# Mutating a nanobody at its interface with PncC

The nanobody covers a strand edge and a neighbouring helical patch on nicotinamide-nucleotide amidohydrolase PncC from Actinomycetes. Its CDR3 loop pairs with the strand through backbone hydrogen bonds, while CDR2 rests against the end of the C-terminal helix and part of the N-terminal helix. All structures and binding effects here are computed predictions, not experimental findings.

Target sequence: MSDASALLDLLRERGWTVAVAESLTGGQVASALVDVPGASAVMRGGVVAYATDVKRDVLGVDAALLAAEGAVHPEVARQMAAGVAALLGADVGIATTGVAGPDPQDGKDVGTVCIAVRTPVGEVVQTFHIDGDRAAIRSATTARALSETLLAL

Starting nanobody: DVQLVESGGGLVQPGGSLRLSCAASGRTSSIYLMGWFRQAPGKAREFVVAINRNGYTLDAVSLEGRFTISRDNAKNTVYLQINSLRPEDTAVYYCASVVSLNYTYDDELSRFDYWGQGTLVTVSS

Predicted complex (target, then binder):
């Protein structure tokens, strides 16, 4: 059983819905969830908030935070997860933001990734370093977002 | 207000197997995640494996599937089965638990709230 399938089963058991906010993963987390037949029972949707101003304007990420820390920061990820859950009326929010490369961004090295998971019972926010090229970083971030959500439930 | 007690450590030969136990007591209904770390002589404490309330497990990639976690929810106990033991597995093994999901962390150590005192596993060479 894939992590996406296990996550959707658990959400169904709980009566919870999920929304995703994605930057570097570009929709891969949402795609992984939607690939599972029956995802419509729990999957509310997602926002690919790729540009910094979209994080502010659509997801409500604090402007001063973005100006001070840039878009790759654990608190930005936390606010993205909370914002997408509120925007789409979901119980669970999952967020990804990070540097897929090939160049560093805002003083952060390639492979620096922040993932946040917000649920009705708490929030987990974490920063990782992932080795590899752009595709590998995006793919590993997608997998890790799903596994961290499963751990948090 | 959670106490963790490890047991089952000892001296084993290379290629052998060992099962460690970690019994939790106190406010065990608050535990979201239990796991195992180890600390070899002269090295930093490192993550081995964890299991949550739903039975989902997360393993350290480098350990090649030789470490299996399981749990008995009725007894608030998790087990670590260690197979194909090697001299480099010699370490103090620590049980740890997470009771709060309101945290930010940079590494697995900072995720865990409560820790046992550890149990020594020695693999003779």
């Amino acid at each position: 059983m894939s992590d996406a399938s296990a996550l959707l089963d658990l959400l169904r058991e709980r009566g919870w819905t999920v929304a995703v906010a994605e930057s570097l993963t570009g929709g891969q987390v949402a795609s992984a969830l939607v690939d599972v037949p029956g995802a419509s029972a729990v999957m509310r949707g997602g926002v690919v908030a790729y540009a910094t101003d979209v994080k502010r304007d659509v997801l409500g990420v604090d402007a001063a935070l973005l100006a001070a820390e840039g878009a790759v920061h654990p608190e930005v990820a936390r606010q993205m997860a909370a914002g997408v859950a509120a925007l789409l009326g979901a119980d669970v929010g999952i967020a990804t933001t990070g540097v897929a490369g090939p160049d560093p961004q805002d003083g952060k090295d390639v492979g620096t990734v922040c993932i946040a998971v917000r649920t009705p019972v708490g929030e987990v926010v974490q920063t990782f370093h992932i080795d590899g090229d752009r595709a590998a970083i995006r793919s590993a971030t997608t997998a890790r977002a799903l596994s961290e959500t499963l751990l948090a439930l | 207000d959670v106490q963790l007690v490890e047991s089952g450590g000892g001296l084993v030969q290379p290629g052998g197997s060992l099962r460690l136990s970690c019994a939790a007591s106190g406010r065990t209904s608050s535990i979201y995640l239990m796991g195992w770390f180890r600390q070899a002589p002269g090295k930093a404490r490192e993550f081995v494996v964890a299991i949550n309330r739903n039975g989902y497990t997360l393993d350290a990639v480098s350990l090649e599937g030789r470490f299996t976690i399981s749990r008995d929810n009725a007894k608030n106990t998790v087990y670590l089965q260690i197979n194909s033991l090697r001299p480099e597995d010699t370490a103090v093994y620590y049980c740890a638990s997470v009771v709060s999901l309101n945290y930010t962390y940079d590494d697995e150590l900072s995720r865990f709230d409560y820790w046992g005192q550890g149990t020594l596993v020695t693999v003779s060479s």

Numbering is sequential along each chain and follows no antibody scheme. Residues belong to the binder unless assigned to the target. Each design is made from, and compared with, the working design, meaning the best so far.

## N to L at position 52, T to I at position 104

In the starting nanobody, N52 hydrogen-bonds to the backbone of target L150 and L151, and T104 rests against target V125. Replacing both is predicted to impair binding severely. No reliable pose emerges, although leucine's inability to form side-chain hydrogen bonds at the helix end may contribute.

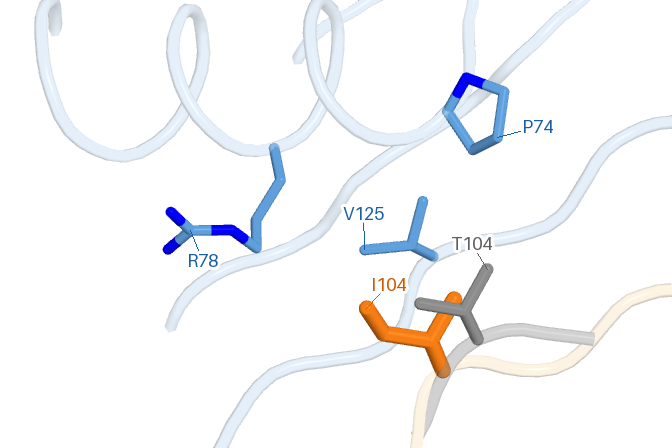
T to I at position 104, with the old side chain gray, the new one orange, and target P74, R78 and V125 blue. Each close-up shows one of several predicted models, with close polar atoms joined by dashes; the discussion ignores those that don't recur across predictions.

## L to Y at position 58, Y to L at position 105

L58 contacts target L151. Y105 lies over target V124 and Q126, pairs with the backbone of target V125 and T127, and hydrogen-bonds to target Q126 and E148. Predicted affinity falls sharply with these mutations. The binder's placement is uncertain, so loss of aromatic packing is only a possible cause.

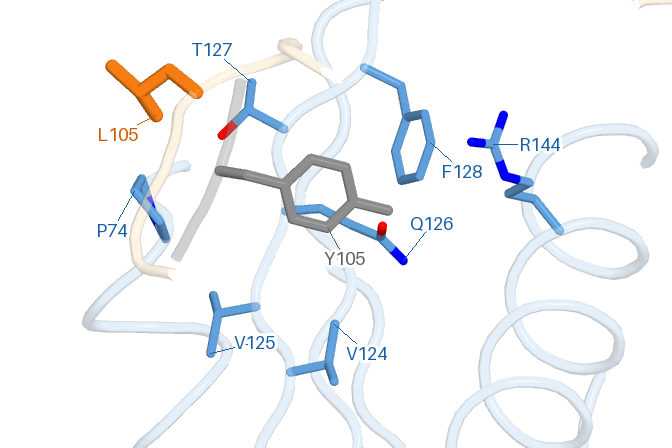
Y to L at position 105, overlaid on the earlier pose, with target P74, V124 to F128 and R144.

## T to D at position 104, D to E at position 106

T104 sits against target V125, while D106 only grazes target T127. The predicted effect is negative. E106 remains peripheral, and D104 leaves the valine to brush target P74, suggesting that a carboxylate suits this nonpolar spot poorly.

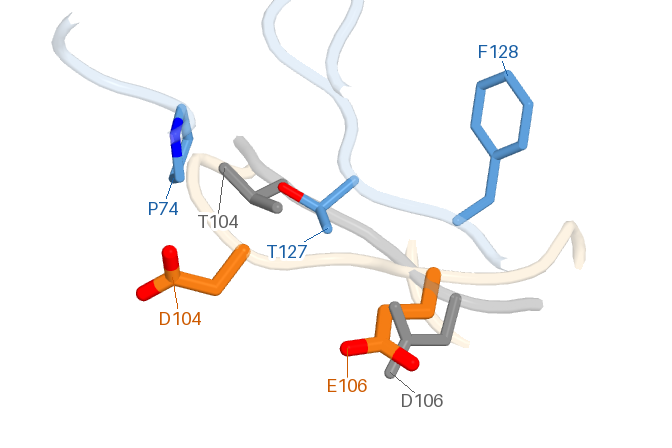
T to D at position 104 and D to E at position 106, with the old binder overlaid on the new pose beside target P74, T127 and F128.

## N to V at position 54, T to D at position 104

N54 touches target L10 and hydrogen-bonds to the backbone of target L153; T104 contacts target V125. Predicted binding is reduced. V54 keeps only the packing, N52 loses its bond to target L151, and D104 again leaves the valine. Either mutation could be responsible.

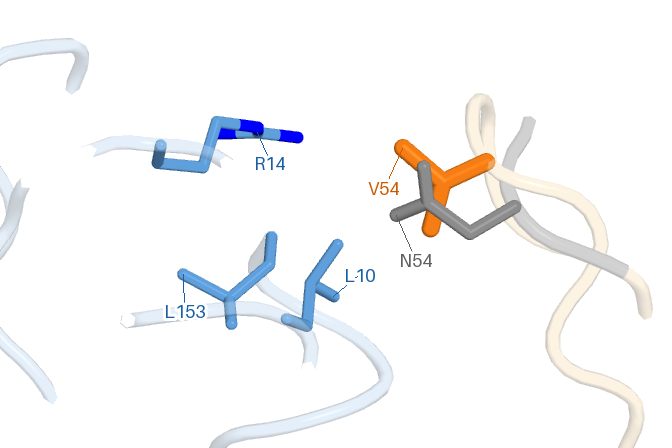
N to V at position 54, with target L10, R14 and L153.

## L to F at position 101, Y to F at position 105

L101 contacts target G122, V124 and A152, and Y105 hydrogen-bonds to target Q126 and E148. The pair is predicted to improve binding and enters the working design. F101 now meets target V121, and both residues retain their backbone pairing. F105 preserves the ring packing without the hydroxyl's bonds, which therefore seem dispensable, though neither mutation can be credited alone.

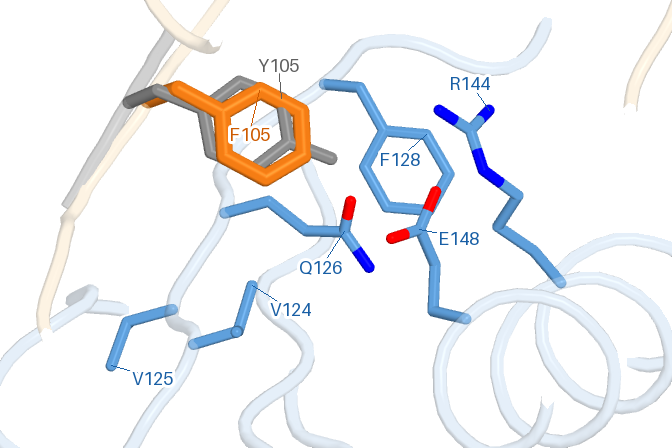
Y to F at position 105, with target V124 to Q126, F128, R144 and E148.

## Y to W at position 32, R to G at position 111

Y32 in CDR1 skims target L151 and A152. R111 forms a salt bridge with target E148, close to the like-charged target R144. This design is expected to be a much weaker binder. W32 gains packing with target A152 and L153, but the salt bridge and Y103's strand pairing disappear, probably outweighing that gain.

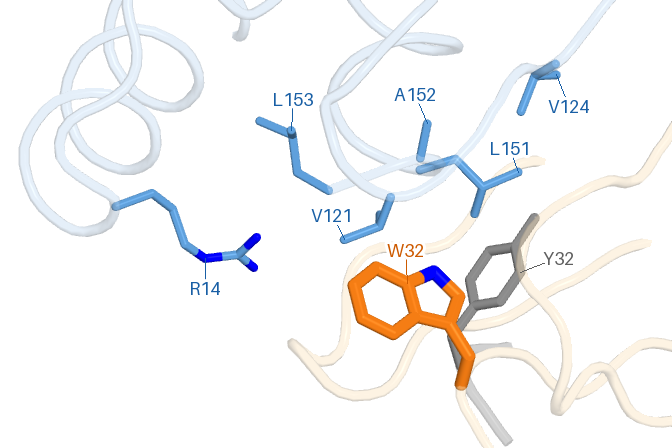
Y to W at position 32, with target R14, V121, V124 and L151 to L153.

## F to L at position 101, T to I at position 104

F101 touches target V121 and pairs with target E123, while T104 contacts target V125. Predicted affinity falls. L101 lies against target E123 and V124, and I104 scarcely reaches target V125. Both L101 and Y103 lack the earlier backbone bonds to target E123, suggesting a loosened strand.

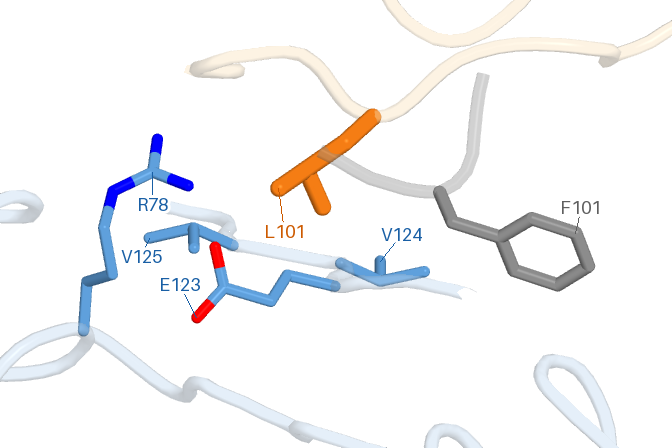
F to L at position 101, with the old binder overlaid on the new pose beside target R78 and E123 to V125.

## Y to H at position 32

Y32 makes only glancing contact with target L151 and A152. With histidine, predicted binding is improved, and the mutation is kept. H32 itself hardly touches the target, but N52 gains packing with target L151, and F105 with target V125. The smaller ring may let the neighbouring loops settle closer.

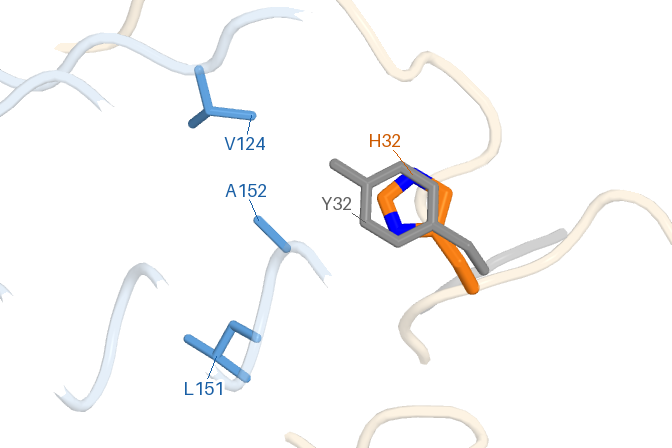
Y to H at position 32, with target V124, L151 and A152.

## F to I at position 105, D to L at position 106

F105 covers target V124 to Q126 and pairs with the strand, and D106 now rests on target T127. The predicted effect is strongly negative. I105 retains only packing with target Q126, L106 makes little contact, and several hydrogen bonds along the strand vanish. A branched aliphatic side chain may anchor the loop less well than a flat ring.

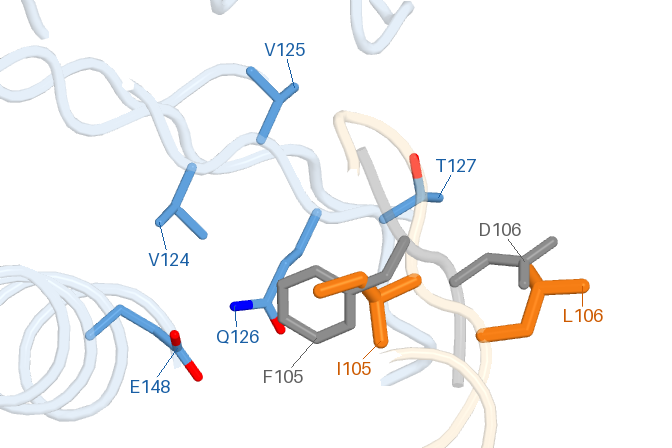
F to I at position 105 and D to L at position 106, with target V124 to T127 and E148.

## N to F at positions 54 and 102

N54 and N102 hydrogen-bond to the backbone of target L153 and E123, respectively. Predicted binding is greatly reduced. F54 contacts target L10, R14 and L153, and F102 contacts target V121 to E123, but the added packing apparently cannot replace the lost hydrogen bonds.

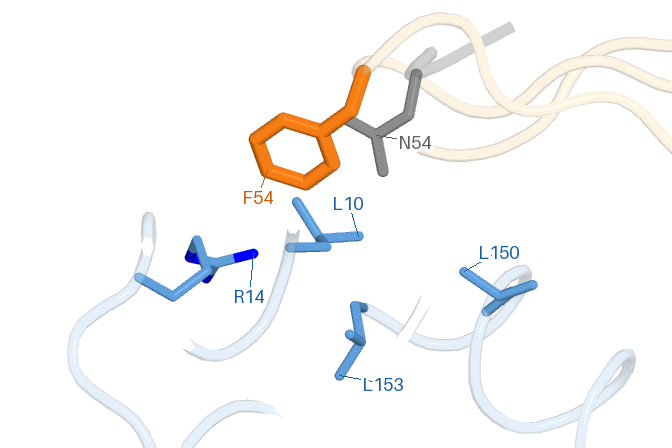
N to F at position 54, with target L10, R14, L150 and L153.

## N to S at position 102, Y to F at position 103

N102 touches target G122 and bonds to target E123; Y103 pairs with the strand over target V124. These mutations are predicted to impair binding. S102 keeps the bond without the packing, and F103 keeps the tyrosine's contacts. Elsewhere, N52 loses packing while E108 gains a salt bridge to target R144, so the contacts offer no clear explanation.

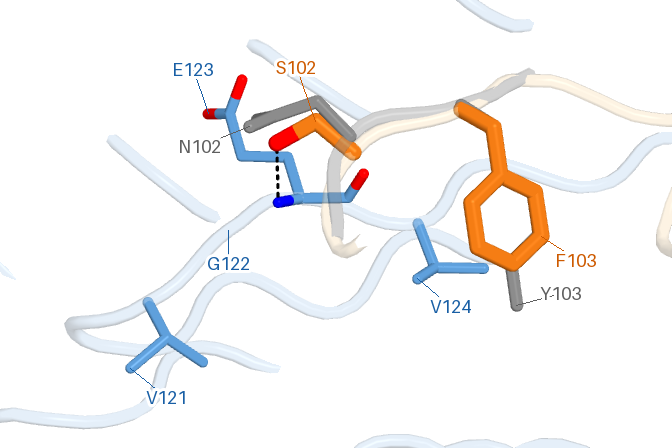
N to S at position 102 and Y to F at position 103, with target V121 to V124.

## N to Y at position 102

Here N102, with its bond to the backbone of target E123, changes alone. The result is expected to be a weaker binder. Y102 lies against target G122 and E123 without that bond, and N52 and F105 lose some packing. A small polar residue seems to fit better than a ring.

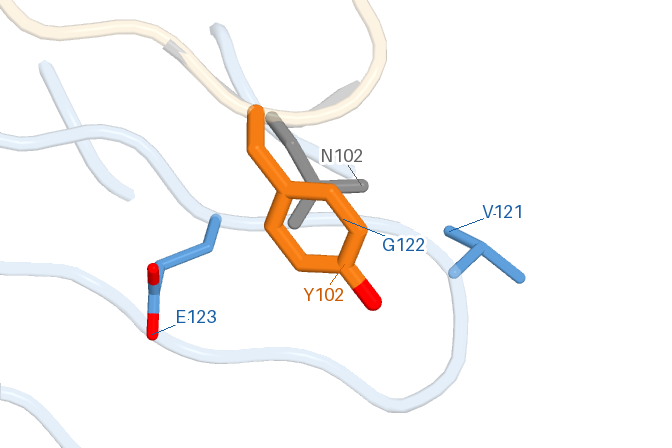
N to Y at position 102, with target V121, G122 and E123.

## T to I at position 104

T104, which rests on target V125, is the only residue changed. Predicted affinity falls steeply. I104 keeps that contact and F101 gains others, while N52 and F105 lose packing. The extra bulk or missing hydroxyl may shift the loop, though the contacts hardly explain so large an effect.

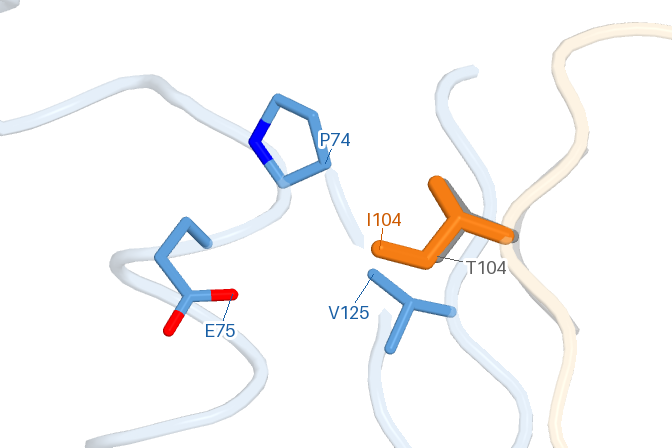
T to I at position 104, with target P74, E75 and V125.

## V to T at position 99, F to L at position 101

V99 has no persistent target contact, whereas F101 touches target V121 and pairs with target E123. Predicted affinity rises, and both mutations join the working design. T99 also makes no lasting contact, and L101 keeps only the backbone pairing. These contacts do not explain the gain, and neither mutation is isolated.

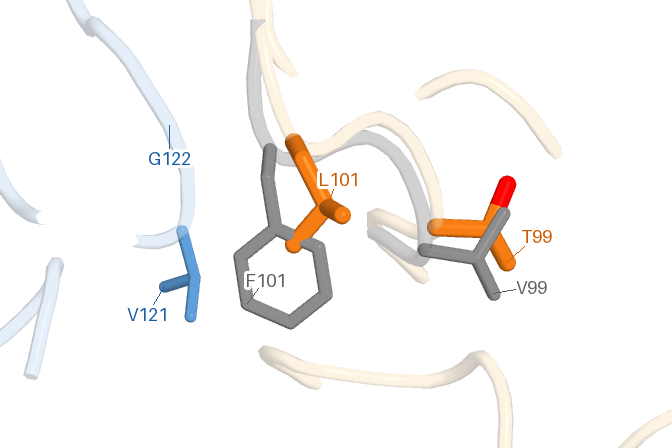
V to T at position 99 and F to L at position 101, with target V121 and G122.

## L to F at position 101, T to Y at position 104

L101 pairs with target E123, and T104 contacts target V125. The combination is predicted to impair binding greatly. F101 gains packing but loses the backbone pairing. Y104 additionally reaches target P74 and E75, while F105 and D106 lose contacts, suggesting that the larger residues displace the loop.

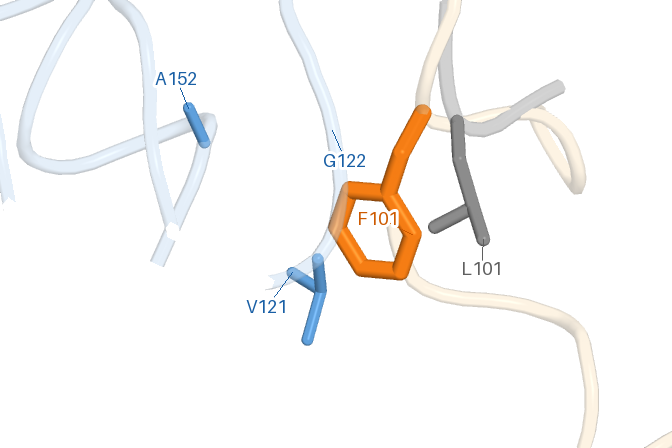
L to F at position 101, with target V121, G122 and A152.

## N to D at position 54, F to Y at position 105

N54 now hydrogen-bonds to target R14 as well as target L153, and F105 covers target V124 to Q126. The predicted effect is large and negative. D54 forms a salt bridge with target R14 but loses the backbone bond, plausibly because aspartate lacks the amide's donor group. Y105 bonds to target E148 but no longer pairs with target T127.

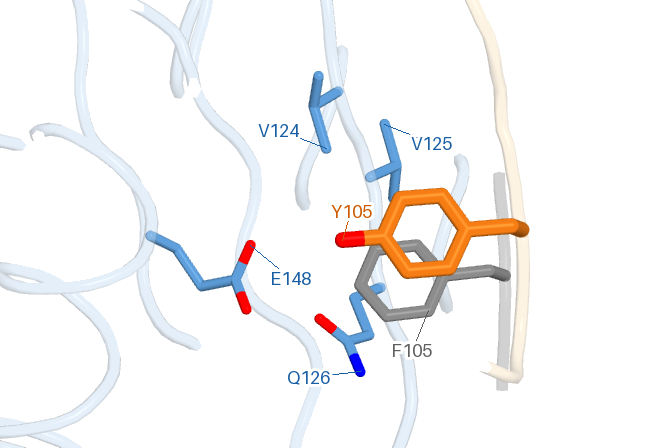
F to Y at position 105, with target V124 to Q126 and E148.

## Y to P at position 103, T to V at position 104

Y103 pairs with target E123 and V125, and T104 leans on the latter. Predicted binding is sharply reduced. V104 retains the packing, but P103 only skims the strand. Proline has no backbone NH and fits strands poorly, which probably accounts for the broken pairing.

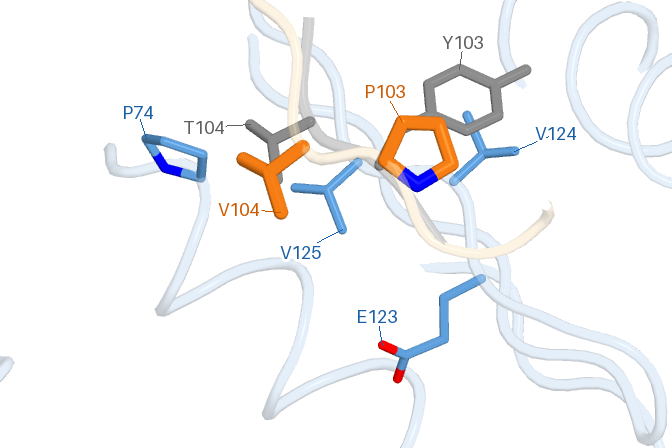
Y to P at position 103 and T to V at position 104, with target P74 and E123 to V125.

## T to G at position 104

This mutation removes the side chain that meets target V125. The design is expected to be a far weaker binder. G104 scarcely touches the valine, and N102 and Y103 lose their bonds to target E123. Threonine's preference for an extended backbone may hold the loop in a way that flexible glycine cannot.

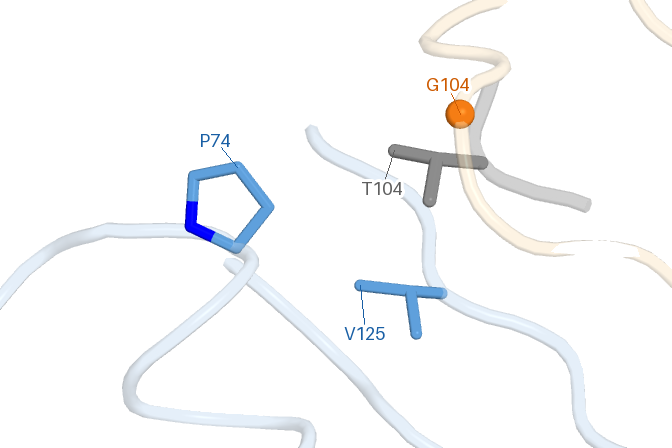
T to G at position 104, with target P74 and V125.

## The resulting design and what PncC asks of a binder

The best design carries Y to H at position 32, V to T at position 99 and Y to F at position 105, with position 101 back to leucine. Its interface is modelled with confidence, and its predicted binding is much improved over the start.

Final sequence: DVQLVESGGGLVQPGGSLRLSCAASGRTSSIHLMGWFRQAPGKAREFVVAINRNGYTLDAVSLEGRFTISRDNAKNTVYLQINSLRPEDTAVYYCASVTSLNYTFDDELSRFDYWGQGTLVTVSS

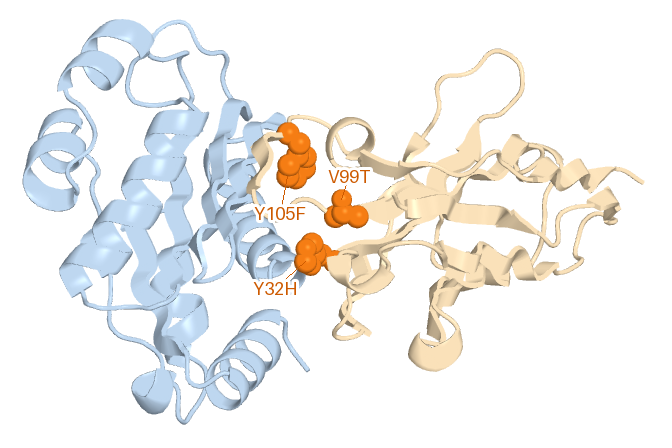
The final complex, with the target pale blue, the binder pale orange and side chains that differ from the start as orange spheres.

The predictions favor a CDR3 whose backbone at positions 101, 103 and 105 stays paired with target E123, V125 and T127. They favor asparagine at 102, tyrosine at 103, phenylalanine at 105 and especially threonine at 104, where both isoleucine and glycine are very costly on their own. Leucine and phenylalanine each appear at 101 in favored designs, and the best design retains R111 opposite target E148.

At the helical patch, the favored arrangement has N52 and N54 bonding to the target backbone, Y56 and L58 packing around target L151, and histidine at the peripheral position 32. The predictions argue against proline within the paired strand, aliphatic replacements at 105, and trading hydrogen bonds to the target backbone for extra bulk or charge.